User: A serine at the start of a helix marks this site on an acyl carrier protein from Thermomonosporaceae.

The target is: MAHQPDVLAEVTGMLGEVIGHDLLPVLRVGRDTTFAGDLALESIEFVALADRVRRRYGDLVDLPGFFAGMDLDRLAALTVGDLVDHVERRLAAAHA

The starting 85-residue minibinder is: MRRRRSVREVAEELLELAERLFEEAEEEEGEELSEETAERIHREVDREARRLAGPAQARFLQFLVFERTDHGAEFFRRRLERRAR

Predicted complex (target, then binder):
Amino acid sequence: MAHQPDVLAEVTGMLGEVIGHDLLPVLRVGRDTTFAGDLALESIEFVALADRVRRRYGDLVDLPGFFAGMDLDRLAALTVGDLVDHVERRLAAAHA
Amino acid sequence: MRRRRSVREVAEELLELAERLFEEAEEEEGEELSEETAERIHREVDREARRLAGPAQARFLQFLVFERTDHGAEFFRRRLERRAR
């Protein structure tokens, strides 16, 4: 049994809280889902997501900093999986 | 043709715009801005973000920029409270 949390499941749950849990299956939310295209999150929904990420992962994950560190074309293509990978890397570094 | 501007560079430019707009609004209305004024400034910064970077990026940029201002953070906080009701 894995010791690390299921980050994809946790982030997906946060998205459900932000956009409505009923939309998760309709939009087929998964690793390849894009924030800008598939989810079409508005700025206020990013704020809501960032609050949930901070509550769960504390200072290990800084969502504004993660986005600010990208170039513009990468940001437009950013996926849920990219965020999950970032969170997993931060968790792994904290336990190493 | 590849874009040459970074998220950080564009966000800094948009932050300067947002701060200027909020400062001008304070001079007209006082420290507590009406929700209508804050919404207008939010839309104006969004329009510029779409112009400088594109519609997809503008959503991220607005999040990054507005949270860094006192008025922007308050604007988001008030709207989130209404959505929760």

How do they meet?

Advisor: All structures and outcomes here are computed, not measured. The binder's third helix sets F60 and F63 against a hydrophobic surface around target F46 and F67. Its fourth helix covers target I44 and V47, beside that serine, S43.

User: Is the variant with R59T, F60A and F63L predicted to bind less well than the start?

Advisor: Yes, far weaker binding is predicted. In helix 3, T59 drops the salt bridge to target E42, A60 no longer reaches target F35, F67 or L78, and L63 keeps only target V47 and F67. Lost aromatic packing is a plausible cause, though no mutation is isolated.

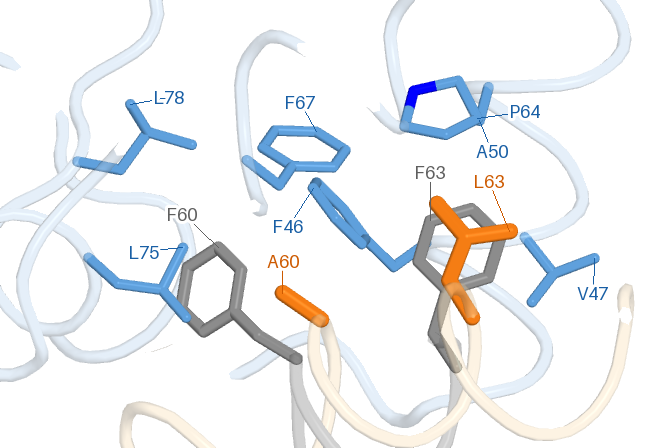
F63L and F60A near target F46, V47, F67 and L75, with old side chains gray, new ones orange and target residues blue. The close-ups each come from a single predicted structure, whose polar contacts are dashed; the text goes by what most predictions agree on, which may be fewer bonds.

User: Would R5G disrupt binding?

Advisor: No, predicted binding looks undisturbed. This loop arginine only grazes target L72, and glycine makes a backbone hydrogen bond there, so the side chain seems dispensable. The start remains the best design so far.

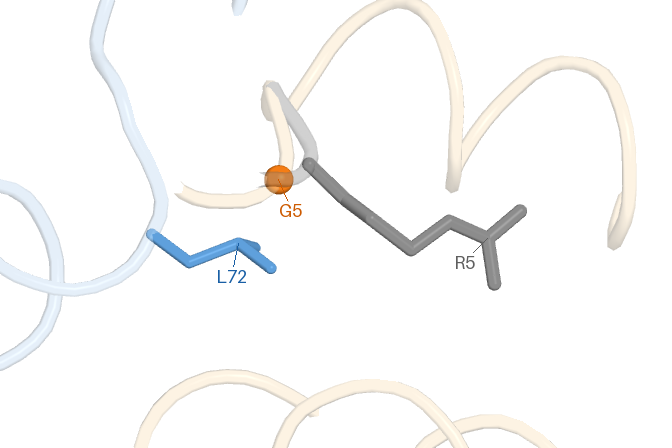
R5G beside target L72.

User: Is L64E expected to enhance or reduce affinity?

Advisor: It is expected to reduce it sharply. L64, in helix 3, rests on target P64, F67 and A68, whereas the variant cannot be placed reliably. Burying a charge in that nonpolar patch is probably costly.

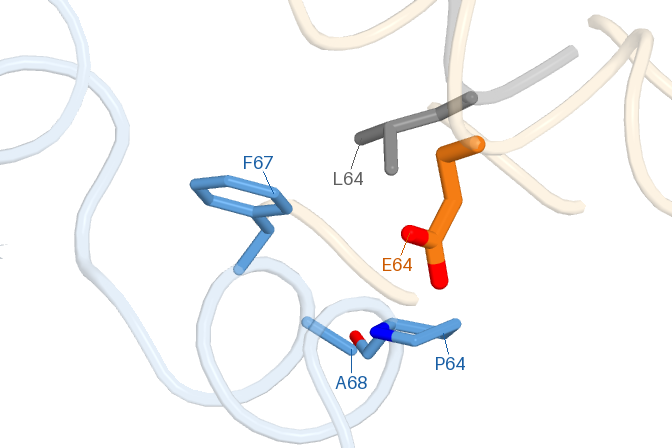
L64E with target P64, F67 and A68.

User: Is the Q57K variant predicted to be worse at binding than the best design so far?

Advisor: Yes, it is predicted to be far worse. Q57, in helix 3, hydrogen-bonds to the backbone of target L72 and touches target A76. Lysine loses both, and its new salt bridge to target D73 apparently cannot compensate.

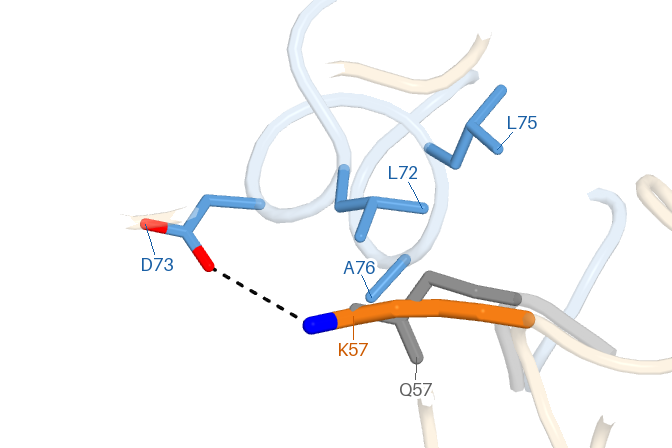
Q57K with target L72, D73, L75 and A76.

User: How do R59I, F76W and R83M alter recognition of the target?

Advisor: Modelled recognition is about unchanged, so they are not kept. Salt bridges to target E42 and E45 give way to packing, I59 against target A36 and F46, and M83 against target I44 and A48. W76 keeps phenylalanine's contacts from helix 4. Gains and losses may cancel.

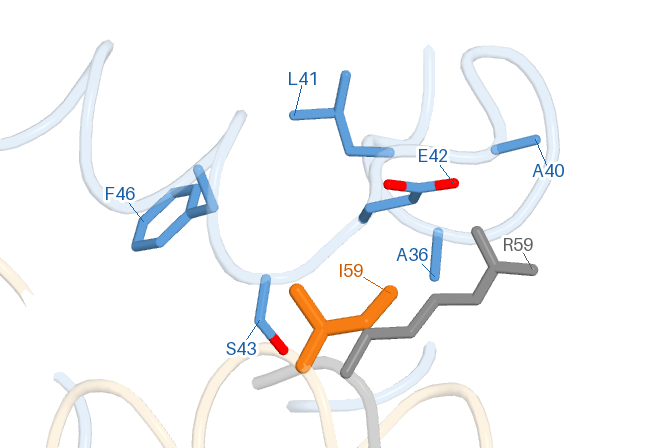
R59I with target A36, E42, S43 and F46.

User: Is weaker binding expected with R3K, R5E and F63G?

Advisor: Yes, much weaker binding is expected. In the opening loop, K3 makes no steady contact and E5 engages target L72. Glycine gives up the ring that spans target F46, V47, A50, P64 and F67, the likeliest cause among the three.

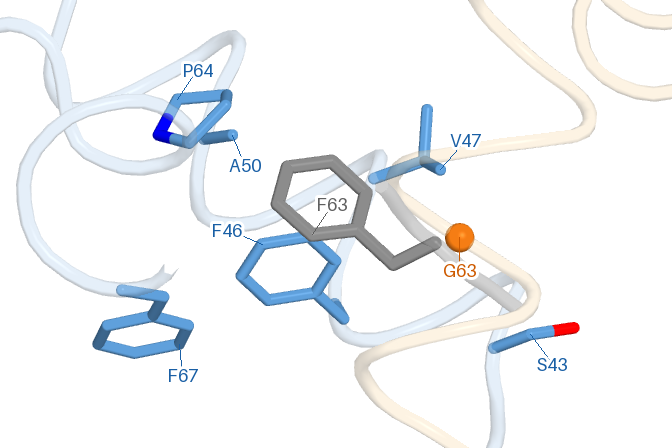
F63G with target F46, V47, A50, P64 and F67.

User: Would V7H, F63R and E67V disrupt binding?

Advisor: Yes, predicted binding is severely disrupted, with no dependable arrangement of the complex. V7, in helix 1, normally nestles against target M70, L72 and L75, and binder E67 touches target V47. Polar replacements for V7 and F63 may suit their greasy surroundings poorly.

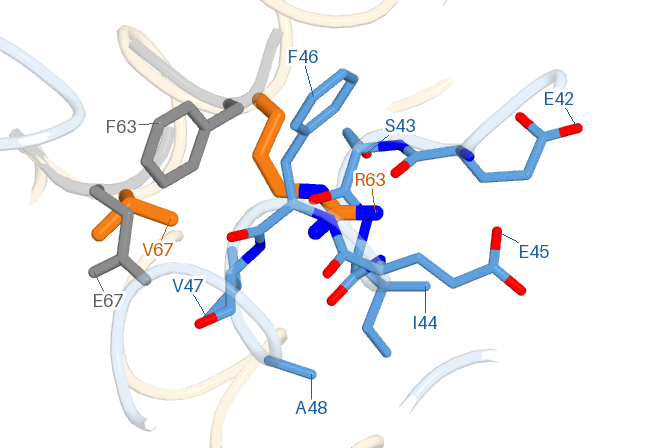
F63R and E67V, laid onto the earlier design's pose, near target S43, F46 and V47.

User: Are V7T, R59P and F76L expected to raise or lower affinity?

Advisor: They are expected to lower it. T7 keeps much of valine's packing and hydrogen-bonds to the backbone of target M70. However, P59 loses the target E42 salt bridge and may strain helix 3, while L76 only brushes target I44 and leaves S43 and V47. Their shares cannot be separated.

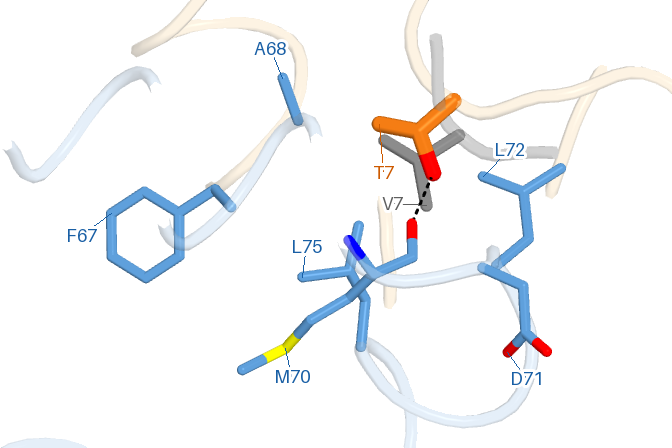
V7T with target A68, M70, L72 and L75.

User: Is the R59N variant predicted to be worse at binding than the best design so far?

Advisor: No, it is predicted to be better, and it is carried forward. Asparagine gives up target A40 and the E42 salt bridge, but keeps the hydrogen bond to the backbone of target L41 and lies against L41, E42 and F46. A compact polar group seems to fit this target loop more snugly.

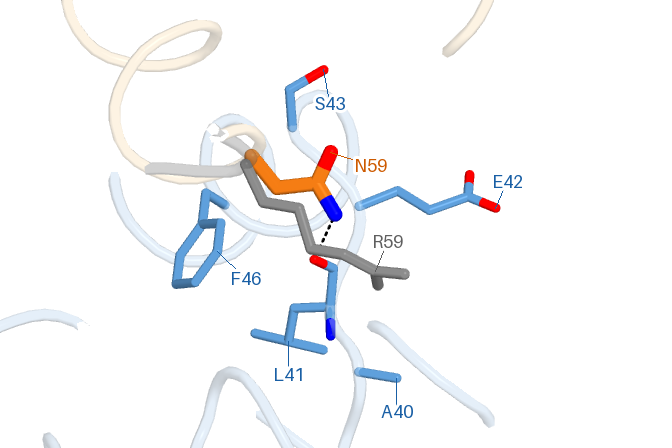
R59N with target A40, L41, E42 and F46.

User: How does adding F63Y alter recognition?

Advisor: Predicted recognition worsens. Tyrosine retains most of the ring's contacts but loses target S43, and binder L64 loses target A68. Despite new contacts from helix 1, the hydroxyl may be awkward on this hydrophobic surface.

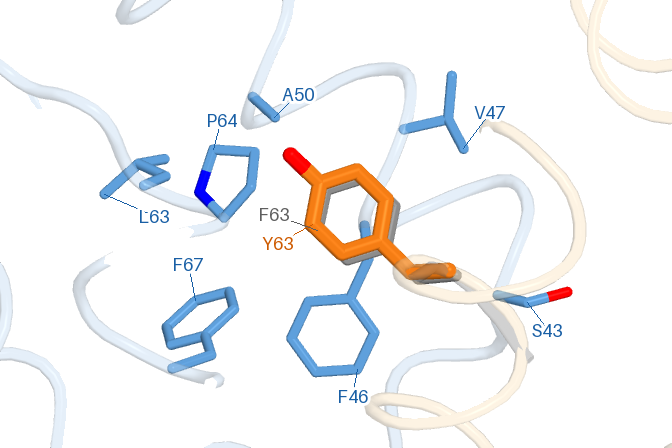
F63Y with target S43, F46, V47, P64 and F67.

User: Is the variant with V7W, N59Q and F63R expected to bind less well?

Advisor: Yes, far weaker binding is expected, and its placement is too uncertain to read contacts. Tryptophan may crowd valine's niche by target L72, glutamine lengthens the side chain at target L41, and arginine brings charge toward target F46 and F67. Any could contribute.

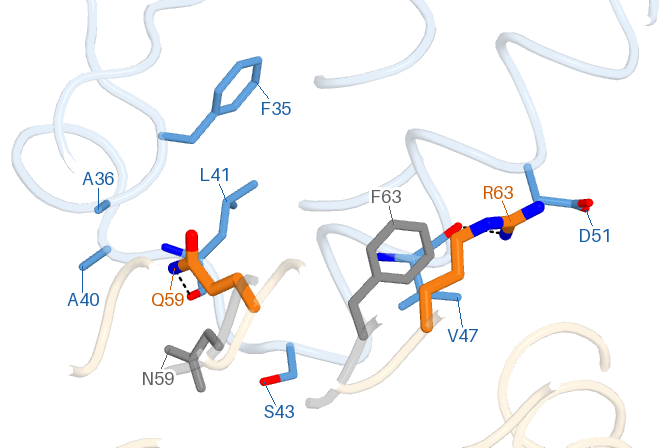
F63R and N59Q with target L41, S43, V47 and D51.

User: Would R4S, F75Y and A84E disrupt binding?

Advisor: No, they enhance predicted binding, and all three join N59 in the best design so far. In the opening loop, S4 trades a salt bridge with target D73 for hydrogen bonds to the backbone of target L72 and D73. Binder R8 gains a backbone bond to target A68, and binder V10 meets target L72. Positions 75 and 84 have no steady target contact before or after, so S4 is the likely contributor, though it is not isolated.

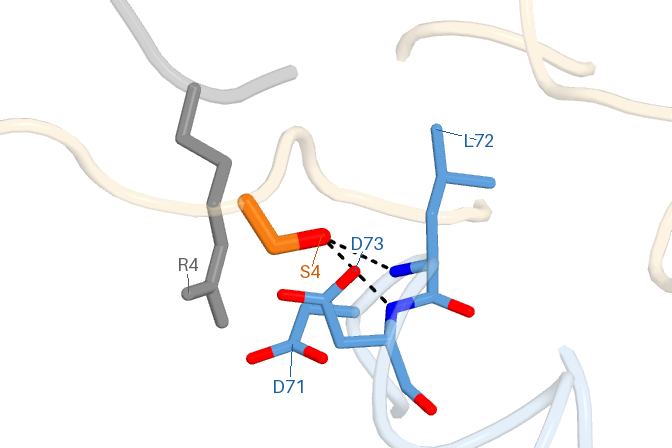
R4S with target D71, L72 and D73.

User: Is E74R expected to enhance or reduce affinity?

Advisor: It is expected to do neither, and is not kept. Neither side chain at this helix 4 position steadily touches the target, which probably explains why reversing the charge matters little.

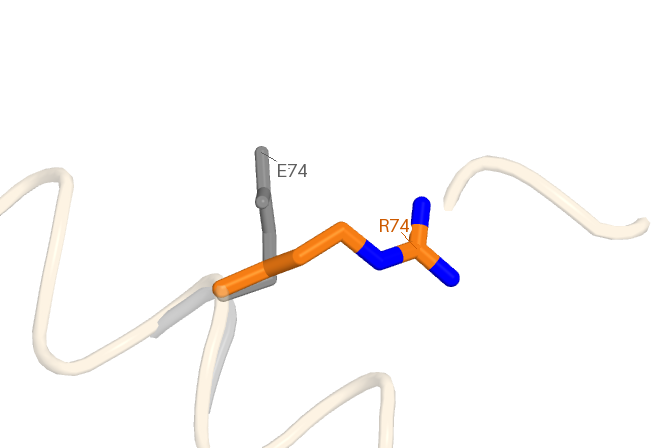
E74R, with no target residue close enough to draw.

User: Is the variant with R8Q, F60A and Q62A predicted to be worse at binding?

Advisor: Yes, far worse in the prediction. Q8 keeps the backbone bond to target A68 but loses its packing, and position 62 still only skims target S43. A60 loses target F35 and L78, suggesting an underfilled pocket.

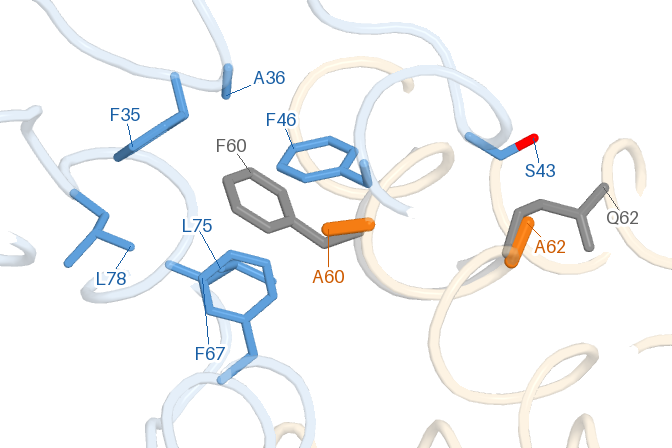
F60A and Q62A with target F35, S43, F46 and L78.

User: How does A56L alter recognition?

Advisor: Computed recognition is essentially unchanged, so alanine stays. Leucine, early in helix 3, keeps target A76 and adds target A36. There seems to be room here, but little reward for filling it.

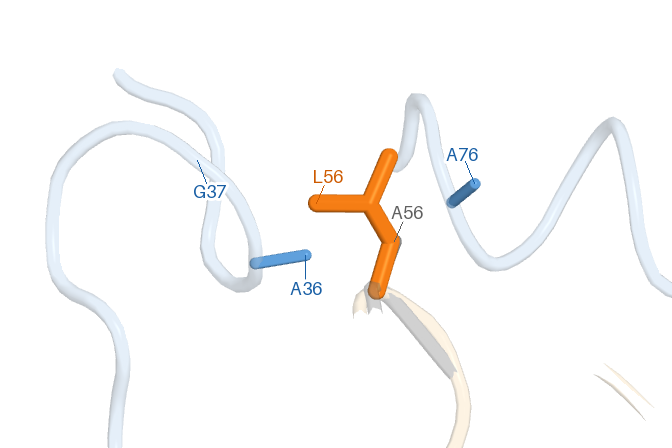
A56L with target A36, G37 and A76.

User: Is weaker binding predicted with A38G, F60A and L64I?

Advisor: Yes, weaker binding is predicted. A60 again loses target F35 and L78, and I64 keeps target F67 but loses P64. Position 38 lies off the interface, though glycine could loosen helix 2. The contacts do not explain why this drop is smaller than in the other F60A variants.

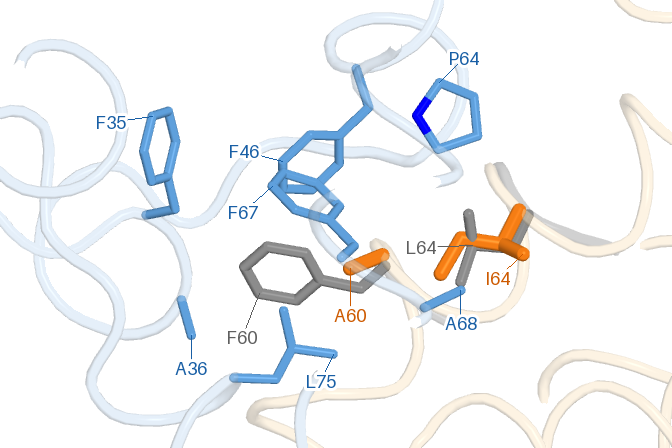
F60A and L64I with target F35, F46, P64, F67 and L75.

User: Which design is best overall?

Advisor: The one carrying R4S, R59N, F75Y and A84E. It is predicted to bind far better than the start, with a confidently modelled interface.

Its sequence is: MRRSRSVREVAEELLELAERLFEEAEEEEGEELSEETAERIHREVDREARRLAGPAQANFLQFLVFERTDHGAEYFRRRLERRER

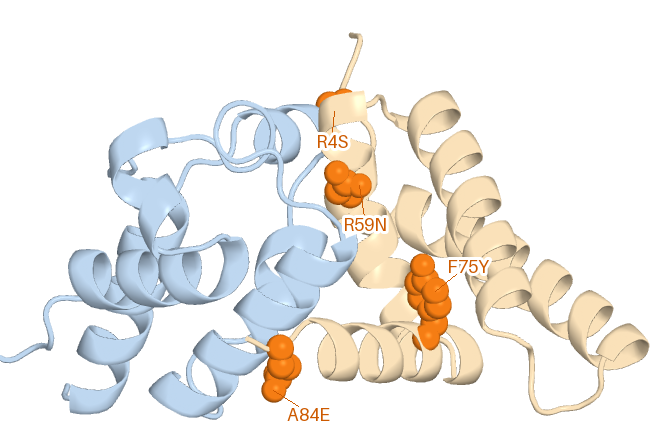
The final complex, target pale blue and binder pale orange, with side chains that differ from the start as orange spheres.

User: What does this target want from a binder?

Advisor: The predictions favor a hydrophobic core on helix 3: phenylalanine at 60 reaching target F35 and L78, phenylalanine at 63 across target F46, V47 and F67, and leucine at 64 against target P64. Binder V7 and an aromatic residue at 76 flank it, though the evidence for those two and F60 comes from combined mutations.

Around that core, they favor neutral polar side chains that hydrogen-bond to the target's backbone: N59 to target L41, Q57 to target L72, and probably S4 to target L72 and D73. At each position, the preferred design forgoes a salt bridge. They disfavor shrinking the central rings, adding a hydroxyl at 63, placing lysine at 57, or putting charge into the hydrophobic core.